# Nanobody substitutions against an ABM domain-containing protein

The target is an ABM domain-containing protein from Pseudomonadota.

Target sequence: MSEAIAVIATVQARPGLEAEVEAIIRPCVIATRQESGCKLYAVHTDPGHPGRFVFIEQWASREALAAHERQAHFLAMVDAFQTRLQGPLQVQILRELI

Starting nanobody, numbered sequentially along the chain: EVQLVESGGGVVQPGRSLRLSCAASGFTFSDYFMHWVRQAPGKGLEWIGWIFDKEHSYYNPSLKSLVTISRDDSTNTLYLQMNSLRAEDTAIYYCARSEGARLFPEADYWGKGTLVTVSS

Folding the sequences together gives this model.
Amino acid sequence: MSEAIAVIATVQARPGLEAEVEAIIRPCVIATRQESGCKLYAVHTDPGHPGRFVFIEQWASREALAAHERQAHFLAMVDAFQTRLQGPLQVQILRELI
Amino acid sequence: EVQLVESGGGVVQPGRSLRLSCAASGFTFSDYFMHWVRQAPGKGLEWIGWIFDKEHSYYNPSLKSLVTISRDDSTNTLYLQMNSLRAEDTAIYYCARSEGARLFPEADYWGKGTLVTVSS
Repeated sequence: MSEAIAVIATVQARPGLEAEVEAIIRPCVIATRQESGCKLYAVHTDPGHPGRFVFIEQWASREALAAHERQAHFLAMVDAFQTRLQGPLQVQILRELI
Repeated sequence: EVQLVESGGGVVQPGRSLRLSCAASGFTFSDYFMHWVRQAPGKGLEWIGWIFDKEHSYYNPSLKSLVTISRDDSTNTLYLQMNSLRAEDTAIYYCARSEGARLFPEADYWGKGTLVTVSS
């Protein structure tokens, strides 16, 4: 049985580019939710940290996550991030404990 | 059997350029993200960047202006071009492959590395 995984990804927009980063994220979210291996894909803001976006994701398997990362909508989003983020993407890939 | 073999390392003077190669075999090269990673003496691993295809690559922001990653899917070869080398670029340079974009934990095969020494 494939083991589901969770992902926490954090993206920090450069100051002044917060709205651009949000606009880049939106079409990727829409397309990602259509992937058969996607169980959850939701992006949140952090009121205490302006320009910080937190992705909370669940995938049917590690293979499903890898397939997502090869998709045009993911690759386009990451490409657009390269000039608009403060620092690299922060990603944690997690297994359910309980 | 999956194999990744780095080459092109050696001693170079500061300010020079160097191109490293990574020869891949035993898998469908074009299906994978390929990474360059380096480890300076006494330091941890520093991720340089990945390339998926000619249109999609992503770089460690601190190194982006200094390096270029390319791949030739017809020869199953990954390249790292380094310019304006400095003493702090002395490191063992590794290539790695992964099914997804993240080096950890996604990278499943690594080369043995090639040493670059930048010294006057």

Nothing here has been assayed; all structures and effects on binding are a model's predictions.

## CDR2 and CDR3 along the target's helices

Design 1 makes the binder substitution Phe52Tyr in CDR2, and predicted binding is improved over the starting nanobody. Both rings rest against target Arg70 and Leu75, so the local contacts do not explain the gain. Farther along the loop, binder Tyr59 acquires a backbone hydrogen bond to target Gln82, which may contribute. This design becomes the reference, the running best on which new substitutions are made and judged.

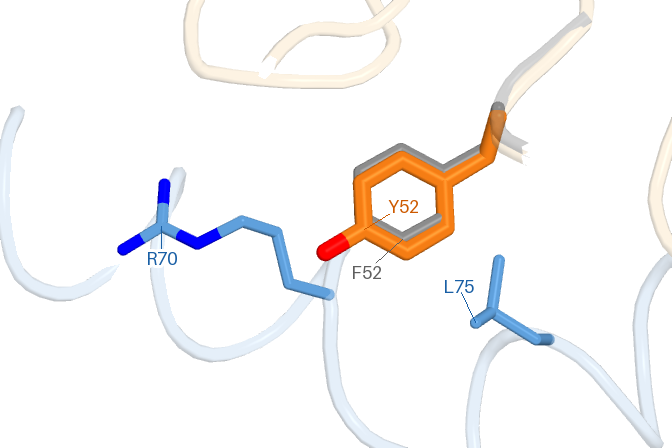
Phe52Tyr, with the old side chain in gray, the new one in orange, and target Arg70 and Leu75 in blue. These views use one predicted model apiece and draw its polar contacts as dashes; the text counts only contacts that most of the models share.

Design 2 combines Tyr52Gln with Arg102Ile in CDR3 and is expected to be a much weaker binder. It gives up the ring against target Arg70 and Leu75, along with an arginine that forms a salt bridge to target Glu69 and lies against Val91 and Ile93. The variant cannot be placed reliably on the target, so its contacts are unknown.

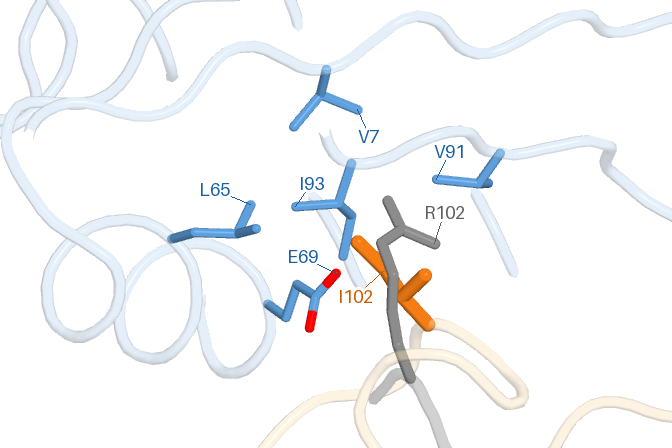
Arg102Ile near target Leu65, Glu69, Val91 and Ile93.

Design 3, with Tyr58Asn, Arg102Ser and Phe104Ile, underperforms in silico. Binder Asn58 trades contact with target Leu89 for a hydrogen bond to the Val78 backbone. Binder Ser102 still reaches target Val91 but loses Ile93 and the Glu69 salt bridge, while position 104 only grazes the target with either side chain. Shortening residue 102 is a plausible cost, though contacts also shift elsewhere. The reference stays.

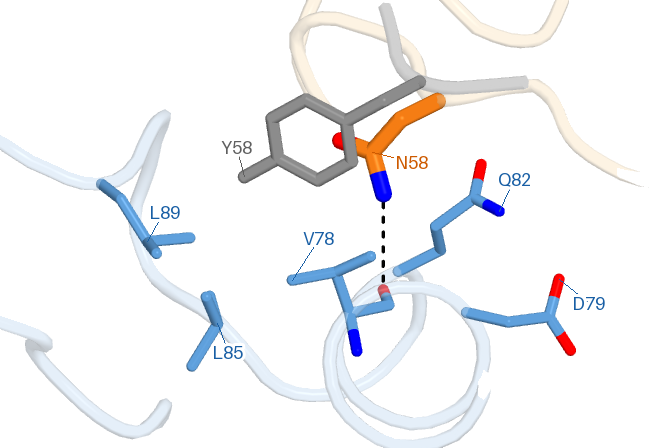
Tyr58Asn beside target Val78, Gln82 and Leu89.

Design 4 pairs Ser57Ala with Tyr58Asn, and the pair is computed to be favorable. Binder residue 57 bonds to target Gln82 through the backbone, so that link survives removal of the hydroxyl. The binder's Asn58 again hydrogen-bonds to the backbone of target Val78 and sits against Gln82. This suggests that the CDR3 changes hurt design 3, although neither substitution here is tested alone. Both enter the reference.

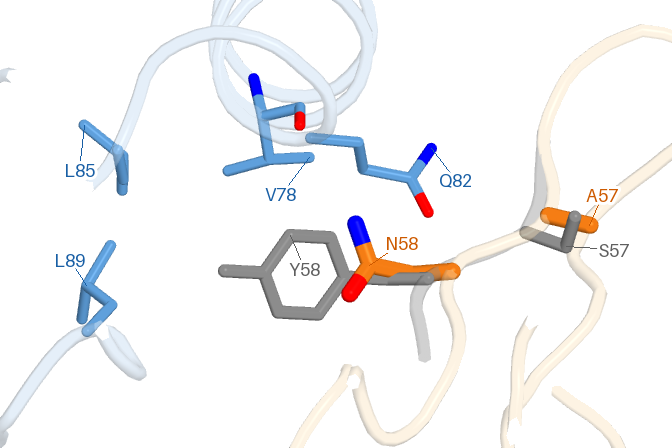
Tyr58Asn and Ser57Ala with target Val78, Gln82, Leu85 and Leu89.

In design 5, His56Ser and Arg102Lys are expected to reduce affinity sharply. In the reference, binder His56 leans on target Leu75, and binder Arg102 engages target Glu69 and Val91. Serine offers less surface than histidine, and lysine keeps the charge without arginine's flat guanidinium group. With no dependable model of the complex, either could be responsible, and neither is kept.

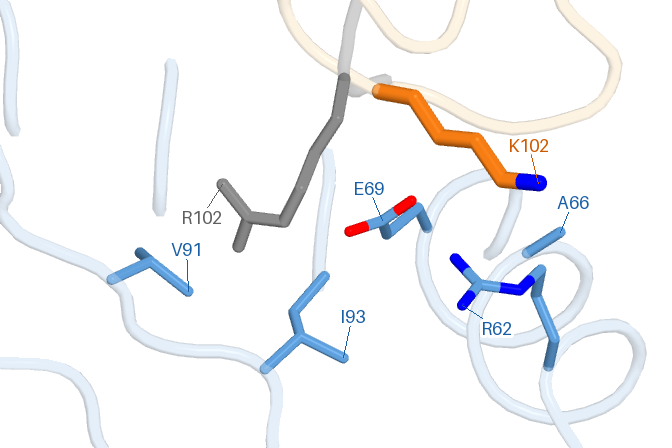
Arg102Lys, with the variant laid onto the earlier design's pose, near target Glu69, Val91 and Ile93.

Design 6 carries Tyr59Phe and Gly100Val, which are computed to be strongly unfavorable. Binder Val100 presses against target Leu65, Ala66 and Glu69, where glycine made little contact. Meanwhile, backbone hydrogen bonds disappear between binder residue 59 and target Gln82, and between binder Glu99 and target Arg70. A branched side chain in place of flexible glycine may displace the loop, costing more than the added packing returns.

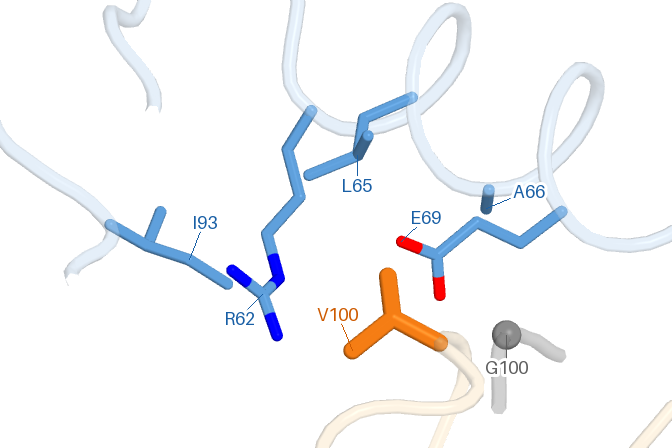
Gly100Val facing target Leu65, Ala66 and Glu69.

## CDR3 between helix and strand

Design 7 introduces Arg102Leu, Leu103Gly and Ala107Ile, and is expected to be a stronger binder. Binder Leu102 gives up the salt bridge and nestles among target Leu65, Glu69, Phe74 and Val91, a largely nonpolar site that plausibly suits leucine. Binder positions 103 and 107 make no lasting contact before or after, but could influence loop shape. Target Arg70 gains hydrogen bonds with binder Asp31 and Tyr52, and target Pro88 meets binder Trp47, while target Leu75 loses some packing. The credit cannot be divided, and all three substitutions join the reference.

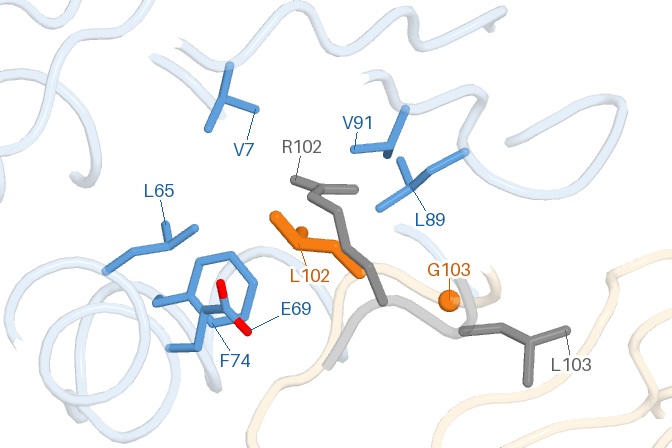
Arg102Leu and Leu103Gly, with the old binder laid onto the new pose, near target Leu65, Glu69, Phe74 and Val91.

With Pro105Leu and Glu106Asp in design 8, predicted binding is greatly reduced. In the reference, binder Pro105 covers target Val91 and Ile93, and binder Glu106 touches target Ile93 while lying near the like-charged Glu69. The variant yields no trustworthy bound arrangement. Losing proline's backbone constraint may unsettle the loop, but the shorter acid could also matter.

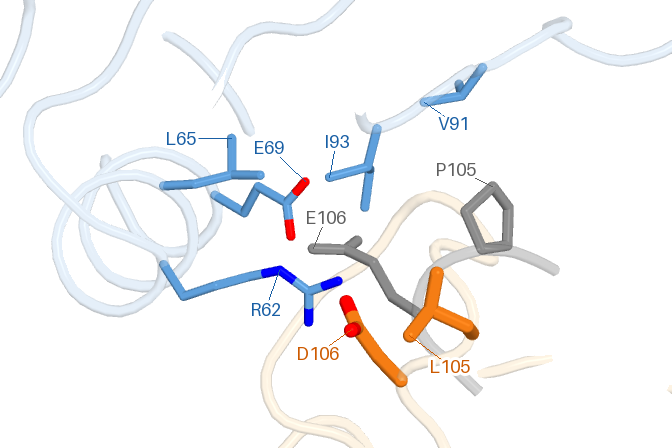
Glu106Asp and Pro105Leu near target Glu69, Val91 and Ile93.

## CDR2 and its surroundings, with the CDR3 contacts

Design 9 makes only Glu55Lys, and predicted binding is essentially unchanged. Neither side chain holds a contact with the target, which probably explains why reversing the charge matters so little. The reference retains Glu55.

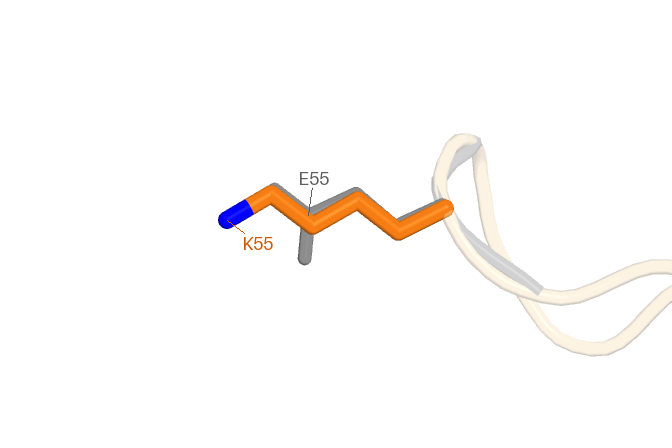
Glu55Lys, with no target residue close enough to be drawn.

Design 10, carrying Tyr59Leu and Leu102Ile, underperforms by a wide margin in silico. Binder Leu59 loses the backbone hydrogen bond to target Gln82. Binder Ile102 keeps target Leu65, Glu69 and Val91 but misses Phe74, perhaps because it branches closer to the backbone than leucine does. The bond from binder Tyr52 to target Arg70 also goes, so the cost may lie in either loop.

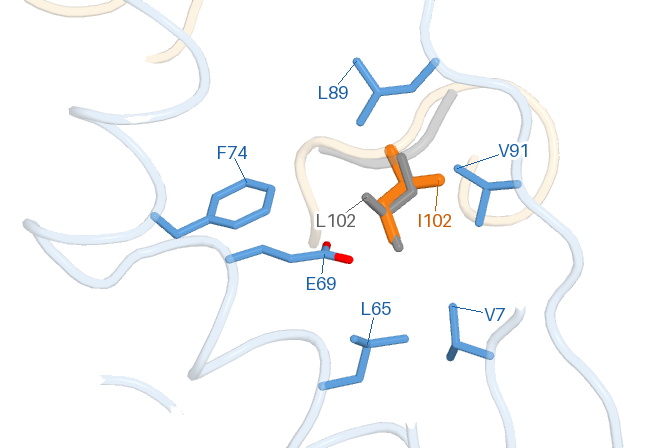
Leu102Ile among target Leu65, Glu69, Phe74 and Val91.

Design 11 brings Tyr52Leu and Tyr59Gln, which together are expected to enhance affinity. Binder Leu52 abandons tyrosine's hydrogen bond and packing with target Arg70 and only brushes Leu75. Binder Gln59 preserves the backbone bond to target Gln82, unlike phenylalanine and leucine in the earlier designs. These contacts do not account for the improvement. Both substitutions pass into the reference.

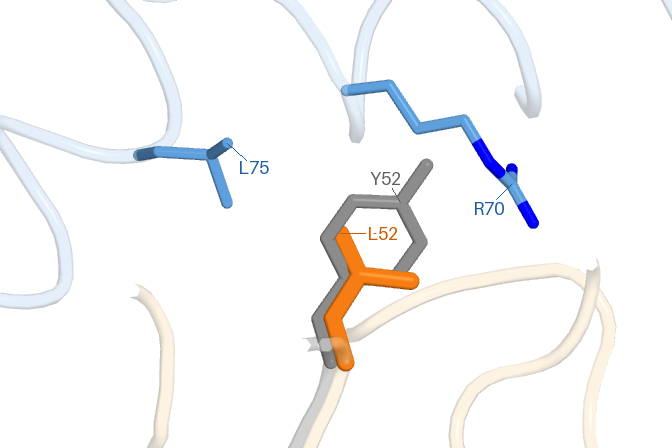
Tyr52Leu beside target Arg70 and Leu75.

Design 12 combines His56Phe, Asn58Phe and Pro105Ser, and is expected to be a far weaker binder. Binder Phe56 touches target Leu75 as histidine did. Binder Phe58 lies against target Val78 and Gln82, but its ring cannot replace the amide's hydrogen bond to the Val78 backbone. Binder Ser105 scarcely reaches target Val91 and Ile93. The lost bond and the lost proline packing are both plausible causes.

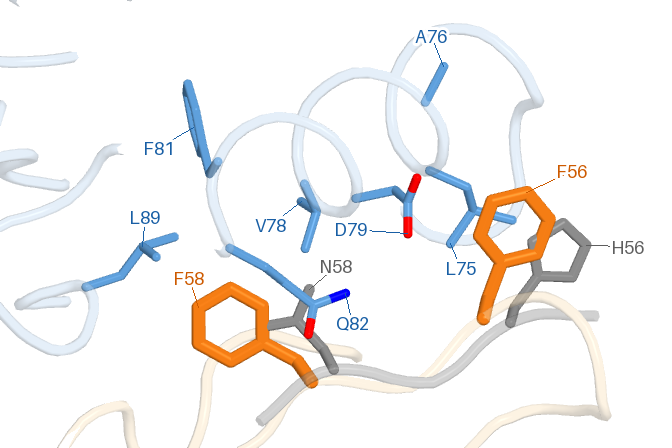
Asn58Phe and His56Phe along target Leu75, Val78 and Gln82.

In design 13, Ala57Thr, Gly100Gln and Leu102Val are computed to be highly unfavorable. Binder Thr57 keeps the backbone bond to target Gln82, and binder Gln100 adds hydrogen bonding to target Arg62 and packing against Leu65 and Glu69. However, binder Val102 retains only target Val91, losing Glu69 and Phe74, and binder Pro105 leaves the target strand. As in design 6, new contacts at position 100 come alongside losses nearby.

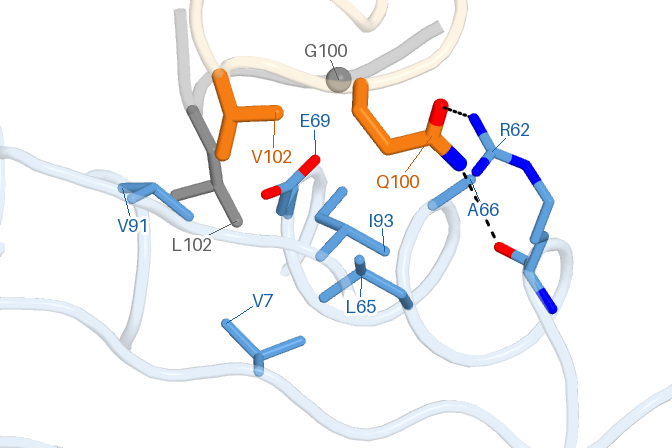
Leu102Val and Gly100Gln with target Arg62, Leu65, Glu69 and Val91.

Design 14 makes His56Ile and Pro105Ile, and predicted binding is severely reduced. The original residues contact target Leu75 and the Val91 and Ile93 pair, respectively; the replacements' contacts are unknown because the modelled complex is too uncertain. Isoleucine is nonpolar like these partners, so hydrophobicity alone seems insufficient at one or both positions.

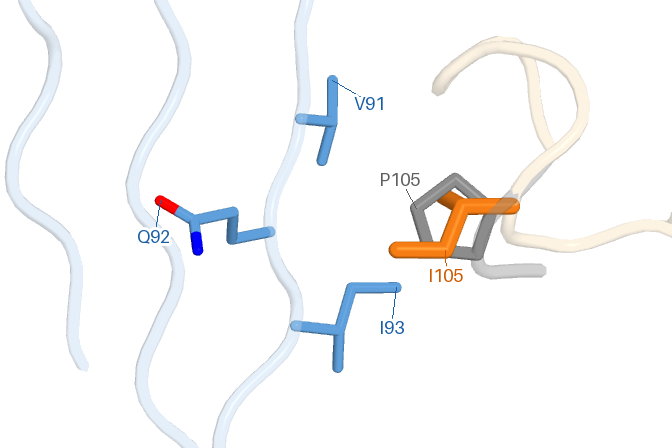
Pro105Ile next to target Val91, Gln92 and Ile93.

## Around target Glu69, Arg70 and Phe74

Design 15 changes only Leu102Asp, which is expected to reduce affinity greatly. Aspartate still touches target Val91 but loses leucine's packing against Glu69 and Phe74. It also brings a negative charge close to target Glu69, so repulsion probably compounds the loss of nonpolar contact.

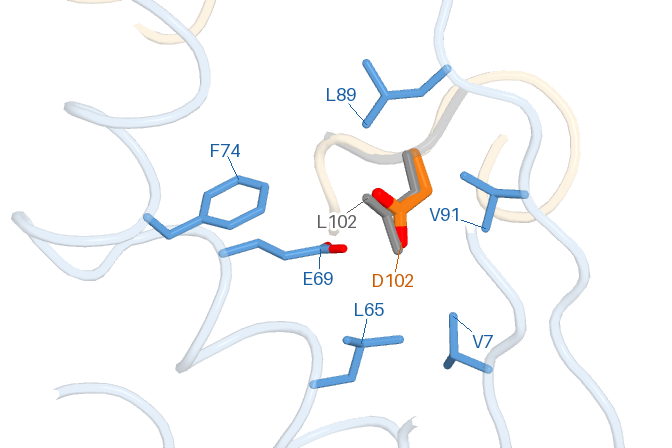
Leu102Asp among target Glu69, Phe74 and Val91.

Design 16, with Leu102Ser alone, is expected to be a weaker binder. Serine hydrogen-bonds to target Glu69 and keeps Val91 but does not reach Phe74, and binder Gln59 loses its backbone bond to target Gln82. The setback is smaller than with aspartate, consistent with lost packing but no charge repulsion. Leu102 stays in the reference.

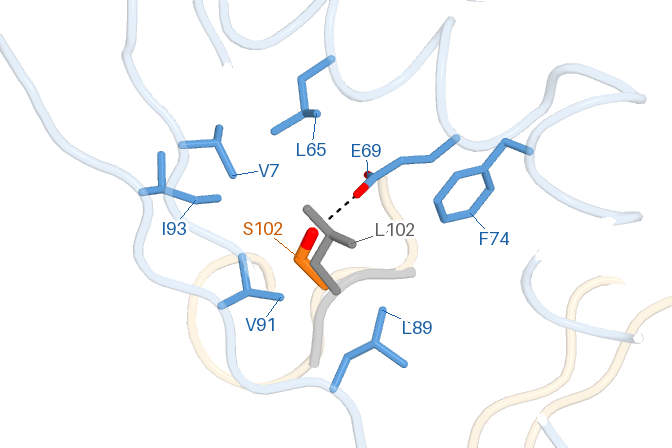
Leu102Ser near target Glu69, Phe74, Val91 and Ile93.

Design 17 joins Asp31Lys and Phe33Leu in CDR1 with Leu102Tyr, and underperforms heavily in silico. In the reference, binder Asp31 makes a backbone hydrogen bond to target Arg70, and binder Phe33 rests against that arginine. No reliable placement emerges for the variant. Lysine may repel target Arg70, or tyrosine may be too bulky for leucine's site, but these effects cannot be separated.

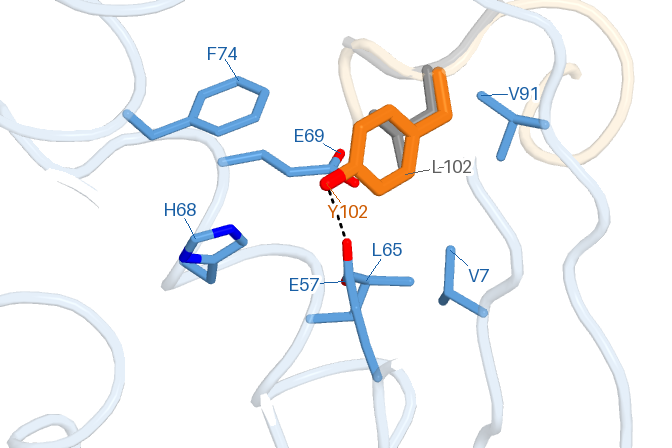
Leu102Tyr with target Leu65, Glu69, Phe74 and Val91.

## The whole interface

Design 11 is the best overall and is expected to be a much stronger binder than the starting nanobody, with a confidently predicted interface. Relative to the start, it carries Phe52Leu, Ser57Ala, Tyr58Asn, Tyr59Gln, Arg102Leu, Leu103Gly and Ala107Ile.

Final sequence: EVQLVESGGGVVQPGRSLRLSCAASGFTFSDYFMHWVRQAPGKGLEWIGWILDKEHANQNPSLKSLVTISRDDSTNTLYLQMNSLRAEDTAIYYCARSEGALGFPEIDYWGKGTLVTVSS

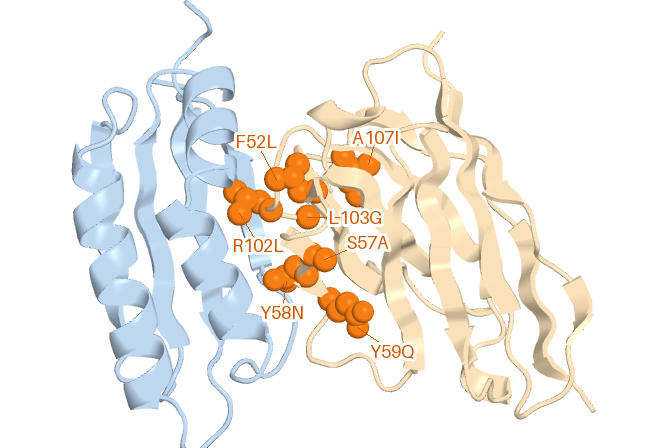
The final complex, with the target in pale blue, the binder in pale orange, and side chains that differ from the start as orange spheres.

In CDR3, the predictions favor leucine at binder position 102, against target Glu69, Phe74 and Val91. Single substitutions support it over serine and especially aspartate. Less directly, they favor keeping a small, flexible Gly100, and Pro105 over target Val91 and Ile93. Backbone hydrogen bonds tie binder Asp31 and Glu99 to target Arg70, and binder Ala101 to target Glu69.

In CDR2, the favored arrangement has a small amide, Asn58, bonding to the backbone of target Val78, flanked by binder residues 57 and 59 that preserve backbone bonds to target Gln82. The rings of binder Trp50 and His56 cover target Val78 and Leu75, respectively, and framework residues Trp47, Asn60 and Pro61 gather around target Pro88. Binder position 52 need not be aromatic, and position 55 tolerates either charge.

The predictions argue most directly against an acidic or small polar residue at binder position 102. They also discourage enlarging Gly100, replacing His56 or Pro105, and putting isoleucine, valine or tyrosine at 102, though each of these appears only alongside other substitutions.